User: The target is a DUF6922 domain-containing protein from Nitrospirota.

Target sequence: MSIIFKNQGAKRYAYLSALEGNAIRQRYIGNAEDPAVKKLLRLRDDSASVPDRLAYLFWDTSVRNIHIKKHARSIITRILELGDMDAVQWMQTVYPGTKIIEVLLTARNISDKCRNFWKIWYEVDNDA

Starting nanobody, numbered sequentially: QVQLVESGGGLVQAGDSLRLACAASGITSSLAMMGWFRQAPGKEREYIARIYWGGGGAYYADSVKGRYTISRDNAKNTAYLQMNSLKPEDTANYYCAAIERSFSFGTPKPKQYWGQGTQVTVSS

Predicted complex (target, then binder):
Amino acid sequence: MSIIFKNQGAKRYAYLSALEGNAIRQRYIGNAEDPAVKKLLRLRDDSASVPDRLAYLFWDTSVRNIHIKKHARSIITRILELGDMDAVQWMQTVYPGTKIIEVLLTARNISDKCRNFWKIWYEVDNDA
Amino acid sequence: QVQLVESGGGLVQAGDSLRLACAASGITSSLAMMGWFRQAPGKEREYIARIYWGGGGAYYADSVKGRYTISRDNAKNTAYLQMNSLKPEDTANYYCAAIERSFSFGTPKPKQYWGQGTQVTVSS
């Protein structure tokens, strides 16, 4: 489900766009300046950037300086080693499970105790 | 009840070296990471360095790269900050921080702790 905008002159109108069966359905949700639309955009933007509530994970920089795609491995490793379950849930909304597992298995700054915990959590097979 | 105690601060001359220590006690699970911050009068707290307790490495703020080295002694639950080529602008209260991580079944909730600080004063 995504939010799209259609322009009419200087005004922007927001729609929810989703695939229902094999058809794209669009439902008008308001003017771009509508408080309800602004709230939905904030929720979407939280998925597109590291939320301020996760700043405790990033001692070395402001979360506003962190790029979700560019810094994906760093974000995932911080959350796996240091994050609470709220941070983990956010990570799972942003990154596919295959990316999370790839980072879990290859990151050098994740402790063995942490790696073993998350292997069990994600049901990743062990050779040992 | 984790307590962090910093030591090794003091008054030194510009160009001198100083070694800070942060000893953690009361750990009931595992340390995940320890690090150092500093706060000069009238300024916000500044991140300096961090070190992962497991298989990770050490990382530094740009302001101190090449001059500071963080290290750890896992047996003593102690982190060290070696500060070389000190400058008057390094004058600050230096705070240790640590993250304790519990990997119990269910909800892993990390705990973050701070020390009381140790003063480093660098005279010209």

All structures and binding outcomes here are computed predictions, and none has been measured.

Which way does affinity move with the binder replacements G57->N and R101->K?

Model: Sharply upward, as predicted, making this mutant the running best. In CDR2, G57 had no steady contact, whereas N57's amide hydrogen-bonds to target R108 and N109. In CDR3, K101 keeps arginine's hydrogen bonds to the target backbone at L80, E81 and G83. The new bonds may explain the gain, though neither replacement is isolated.

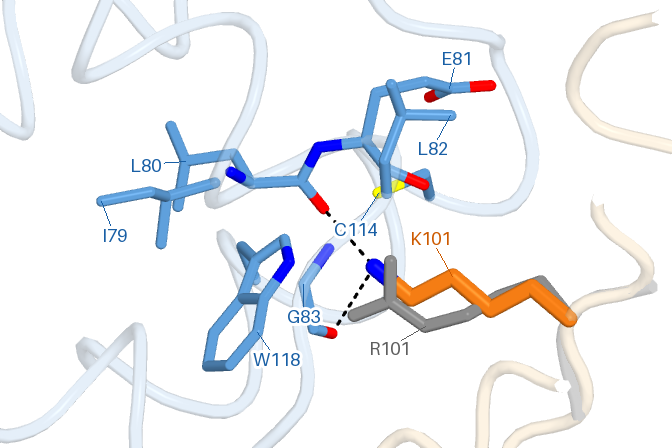
R101->K near target L80, E81 and G83, with the old side chain gray, the new orange and target residues blue. In every panel, a dashed line is a polar contact in that particular model; only those that persist from model to model count as bonds in the text.

User: Are Y52->E and N57->G bad news for binding?

Model: Yes, predicted binding suffers badly, and no reliable pose emerges. In CDR2, Y52 lay against target E81 and N109. The starting design docked with G57, so suspicion falls on glutamate, which would bring negative charge near target E81.

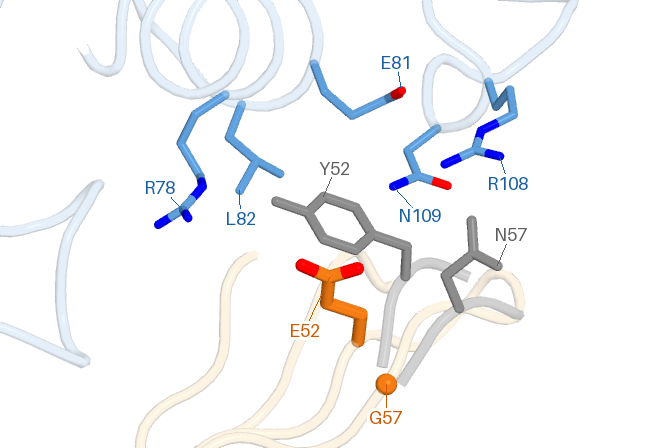
Y52->E and N57->G near target E81, R108 and N109.

User: Verdict on R50->K with Q112->F?

Model: Strongly detrimental in the model, with the docking uncertain. R50 in CDR2 formed a salt bridge with target D60, and both it and CDR3's Q112 rested on target W59. Lysine may not reproduce arginine's reach, and phenylalanine cannot make glutamine's hydrogen bond to that tryptophan.

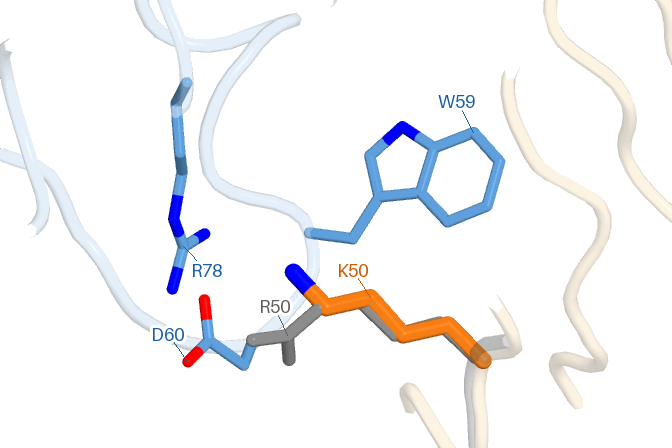
R50->K, overlaid on the earlier pose, near target W59, D60 and R78.

User: Rank S30->E with Q112->Y against the running best.

Model: The running best is predicted to bind far more strongly. In CDR1, E30 turns a hydrogen bond with target K113 into a salt bridge, but binder F103 loses that lysine. Y112 leaves target W59 for Y56 and the L82 backbone. The new contacts apparently don't repay the losses.

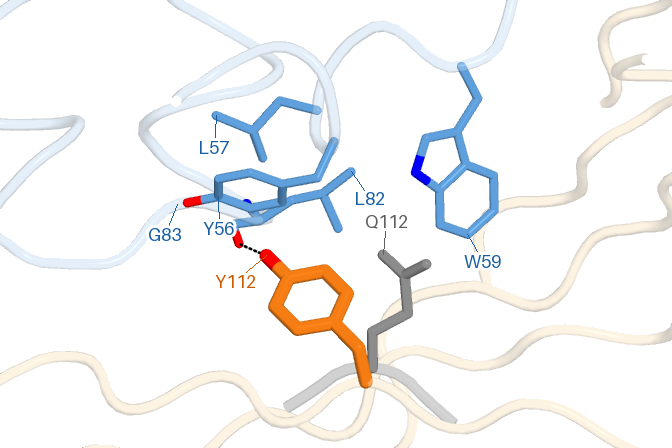
Q112->Y near target Y56, W59 and L82.

User: Would K101->R with S102->T make a stronger or weaker binder?

Model: Weaker, by prediction. Lysine hydrogen-bonded to the target backbone at L80, E81 and G83, while arginine here reaches only E81. Position 102 makes no steady contact either way. Arginine made all three bonds in the starting design, so threonine may share responsibility.

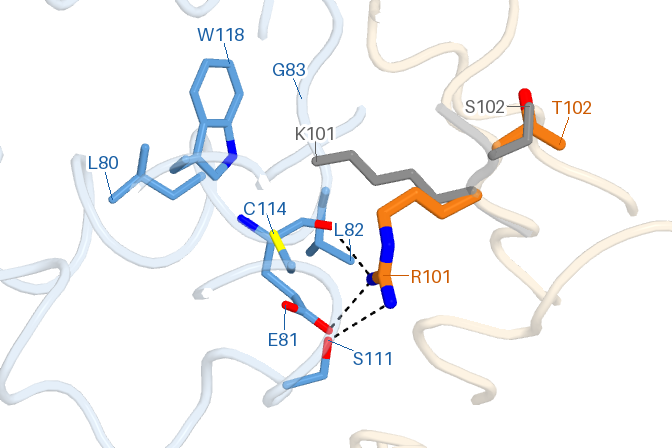
K101->R and S102->T near target L80, E81 and G83.

User: Where does affinity go with G55->T and K109->E?

Model: Upward in the model, and this mutant becomes the running best. In CDR2, T55 packs against target N109, where glycine had no steady contact, and binder Y59 joins it. CDR3 position 109 stays essentially off the interface. The added packing plausibly helps, though the charge reversal could contribute.

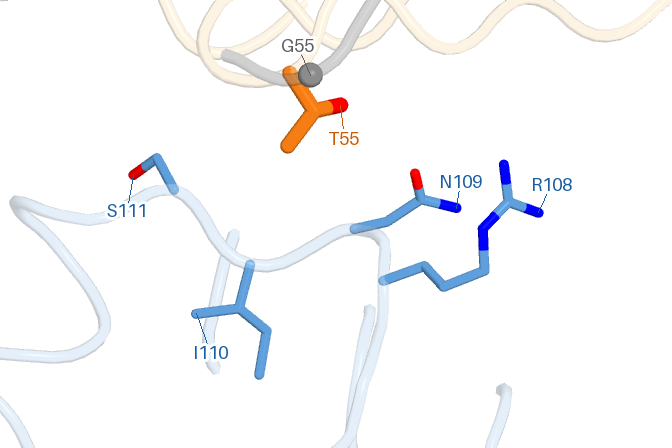
G55->T near target R108, N109 and S111.

User: Do Y52->D and P108->I spell trouble?

Model: Yes, expected binding falls steeply, leaving no trustworthy pose. Aspartate puts an acid where tyrosine met target E81. P108 nestled against target D84, M85, F117 and W118, and its rigid ring may also shape CDR3. Either loss could be responsible.

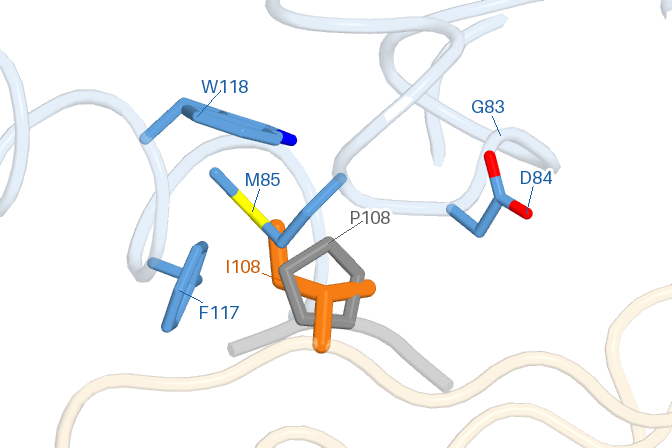
P108->I near target M85, F117 and W118.

User: Your verdict on N57->T with I99->W?

Model: Very detrimental, as computed, with no dependable pose. Threonine may be too short for asparagine's hydrogen bonds to target R108 and N109. I99 in CDR3 fitted against target W59 and L82, where tryptophan is probably too bulky.

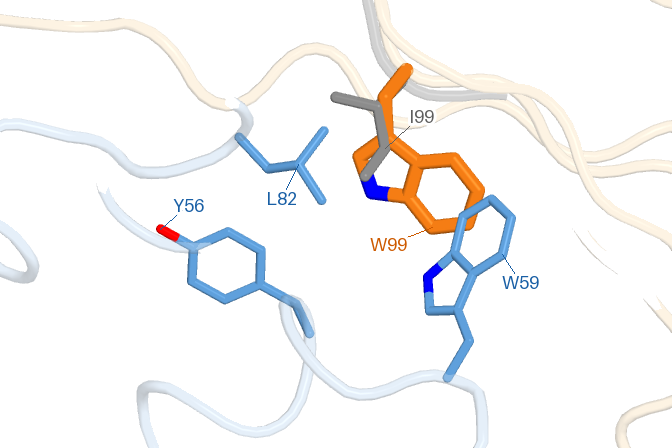
I99->W, overlaid on the earlier pose, near target Y56, W59 and L82.

User: Which binds more strongly, the running best or a mutant with A32->Y and Y59->W?

Model: The running best, by a wide predicted margin, and the mutant's placement is unresolved. A32 in CDR1 only grazed target E81 and L82, so tyrosine may crowd them. Binder Y59 packed against and hydrogen-bonded to target N109, which a ring without its hydroxyl may not manage.

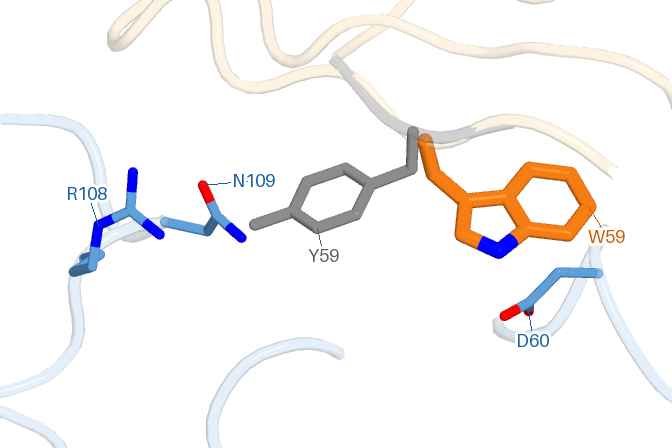
Y59->W, overlaid on the earlier pose, near target D60, R108 and N109.

User: Stronger or weaker with T55->Q and P110->R?

Model: Neither; predicted binding is comparable, so the running best stands. Q55 gives up packing on target N109. In CDR3, R110 keeps target G83 and D84 and trades L82 for Y56, while binder P108 gains a backbone hydrogen bond with target M85. These shifts may cancel.

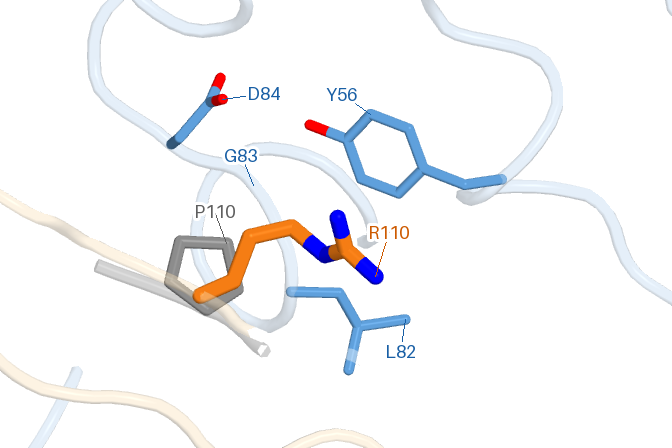
P110->R near target Y56, L82, G83 and D84.

User: Which direction does affinity take with R50->Y and G106->V?

Model: Far downward, the prediction says, with no convincing pose. Tyrosine cannot keep R50's salt bridge with target D60. G106 in CDR3 skimmed target F117 and W121, and valine might crowd them or strain the loop.

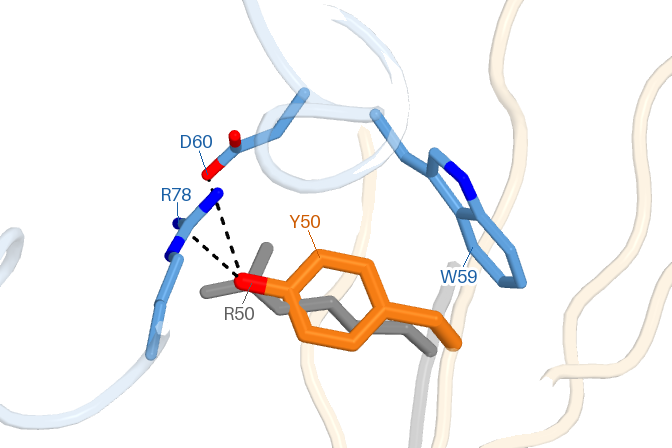
R50->Y near target W59, D60 and R78.

User: Is N57->I with A97->M bad news?

Model: Yes, modelled binding drops heavily and the pose is uncertain. Isoleucine's side chain cannot hydrogen-bond to target R108 or N109. A97, at the base of CDR3, sat against target W59, where methionine may not fit.

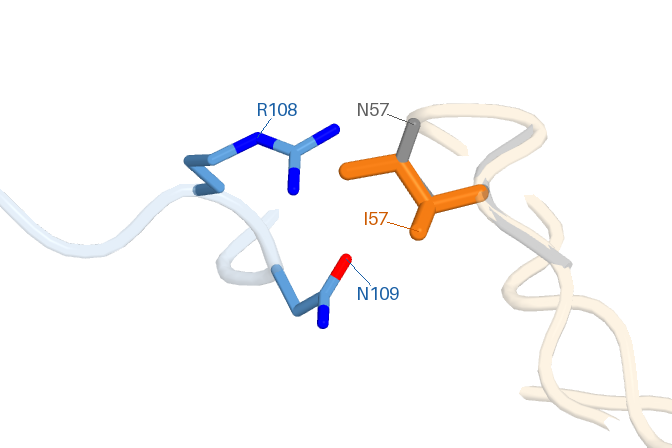
N57->I, overlaid on the earlier pose, near target R108 and N109.

User: Verdict on F105->G with P110->A?

Model: Beneficial, by prediction, so both carry forward into the running best. Position 105 has no steady contact before or after, and A110 retains target G83 and D84 while releasing L82. Binder F103 gains target W118, Y52 gains target L82, and P108 forms a backbone hydrogen bond with target M85. A more flexible CDR3 may settle better.

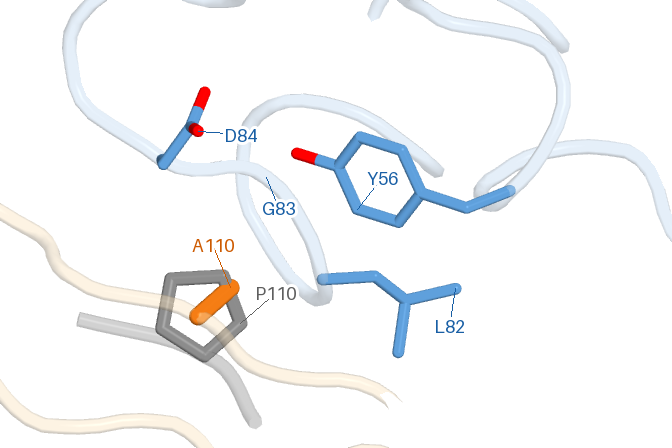
P110->A near target L82, G83 and D84.

User: How does E109->R with Q112->W rank against the running best?

Model: The running best appears far stronger in the model. Either residue at binder 109 merely brushes target D84. W112 packs against target Y56 and W59 but loses glutamine's hydrogen bond, and binder T107 lets go of target M85 and W121. The large ring may displace CDR3.

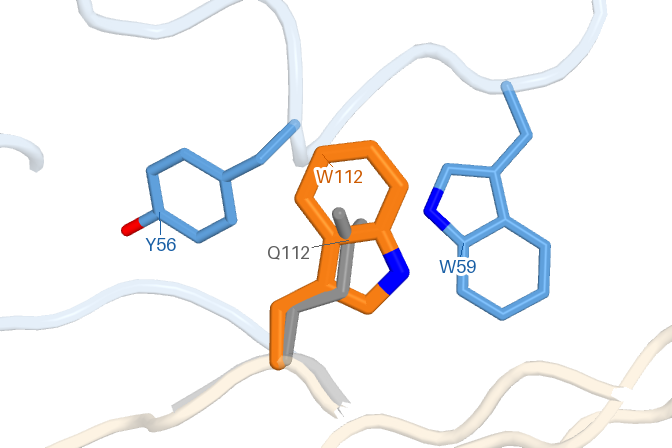
Q112->W near target Y56 and W59.

User: Would you call Y52->I with G54->L stronger or weaker?

Model: Much weaker, as predicted. I52 loses tyrosine's packing on target E81, L82 and N109, while L54, like glycine, only grazes target S111. Binder T55, N57 and Y59 each lose an interaction with target N109, suggesting that CDR2 shifts as a unit.

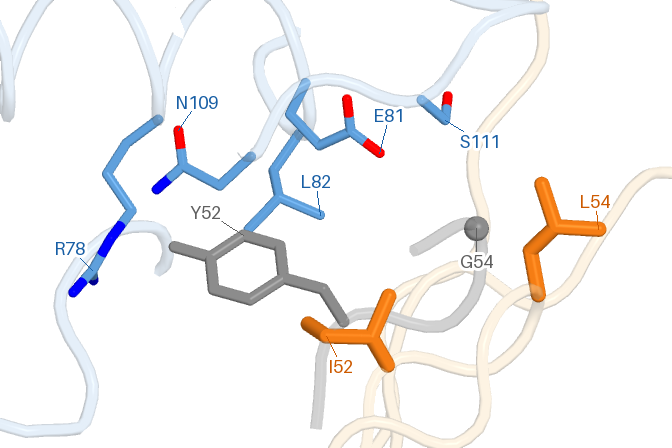
Y52->I and G54->L near target E81, L82, N109 and S111.

User: Which way does affinity move with G35->R and G106->W?

Model: Steeply downward in the prediction, and the binder docks differently. G35 in CDR1 lay just beside target W59, whereas R35 finds no steady partner. W106 meets target D84 and M85 instead of skimming F117 and W121. Bulk at either glycine may force the move.

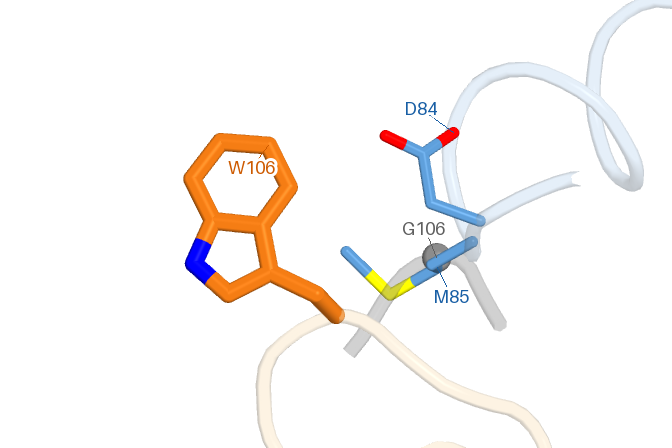
G106->W near target D84 and M85, with the old binder overlaid on the new pose.

User: Is binding in trouble with Y52->S and Q112->I?

Model: Yes, it is expected to weaken greatly. S52 only brushes target E81, and binder N57 and Y59 loosen their hold on target N109. I112 packs against target Y56 and W59 without glutamine's hydrogen bond. Serine probably leaves a gap where tyrosine's ring sat.

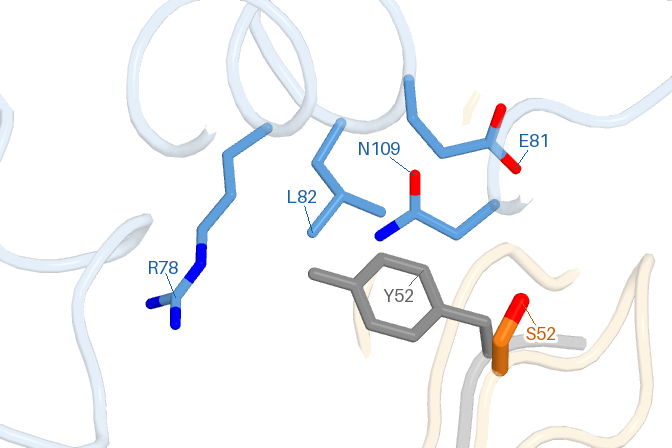
Y52->S near target E81, L82 and N109.

User: Which design is best overall, and what does this target want?

Model: The best carries G55->T, G57->N, R101->K, F105->G, K109->E and P110->A, and is predicted to bind far better than the start.

Its sequence: QVQLVESGGGLVQAGDSLRLACAASGITSSLAMMGWFRQAPGKEREYIARIYWGTGNAYYADSVKGRYTISRDNAKNTAYLQMNSLKPEDTANYYCAAIEKSFSGGTPEAKQYWGQGTQVTVSS

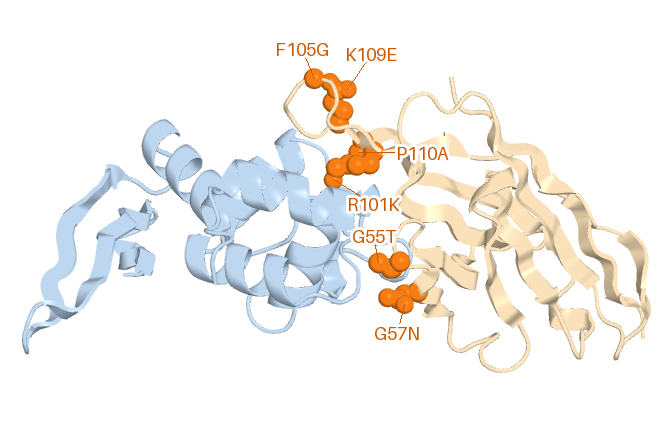
The whole final complex, with the target pale blue, the binder pale orange and changed side chains as orange spheres.

The predictions favor surrounding target W59 with binder M33, F37, Y47, A97 and I99, with Q112 supplying a hydrogen bond and R50 pairing with target D60. Target N109 suits the polar and aromatic CDR2 cluster of Y52, T55, N57 and Y59. Binder K101 offers its amine to the target backbone at L80, E81 and G83, while F103, T107 and P108 cover the hydrophobic patch of target M85, F117, W118 and W121.

The models disfavor losing the ring at binder 52, the arginine at 50 or the amide at 57. They also argue against large hydrophobic residues at 112 and added bulk at 32, 35, 97, 99 or 106. Replacements always came in pairs, so these individual preferences remain inferences.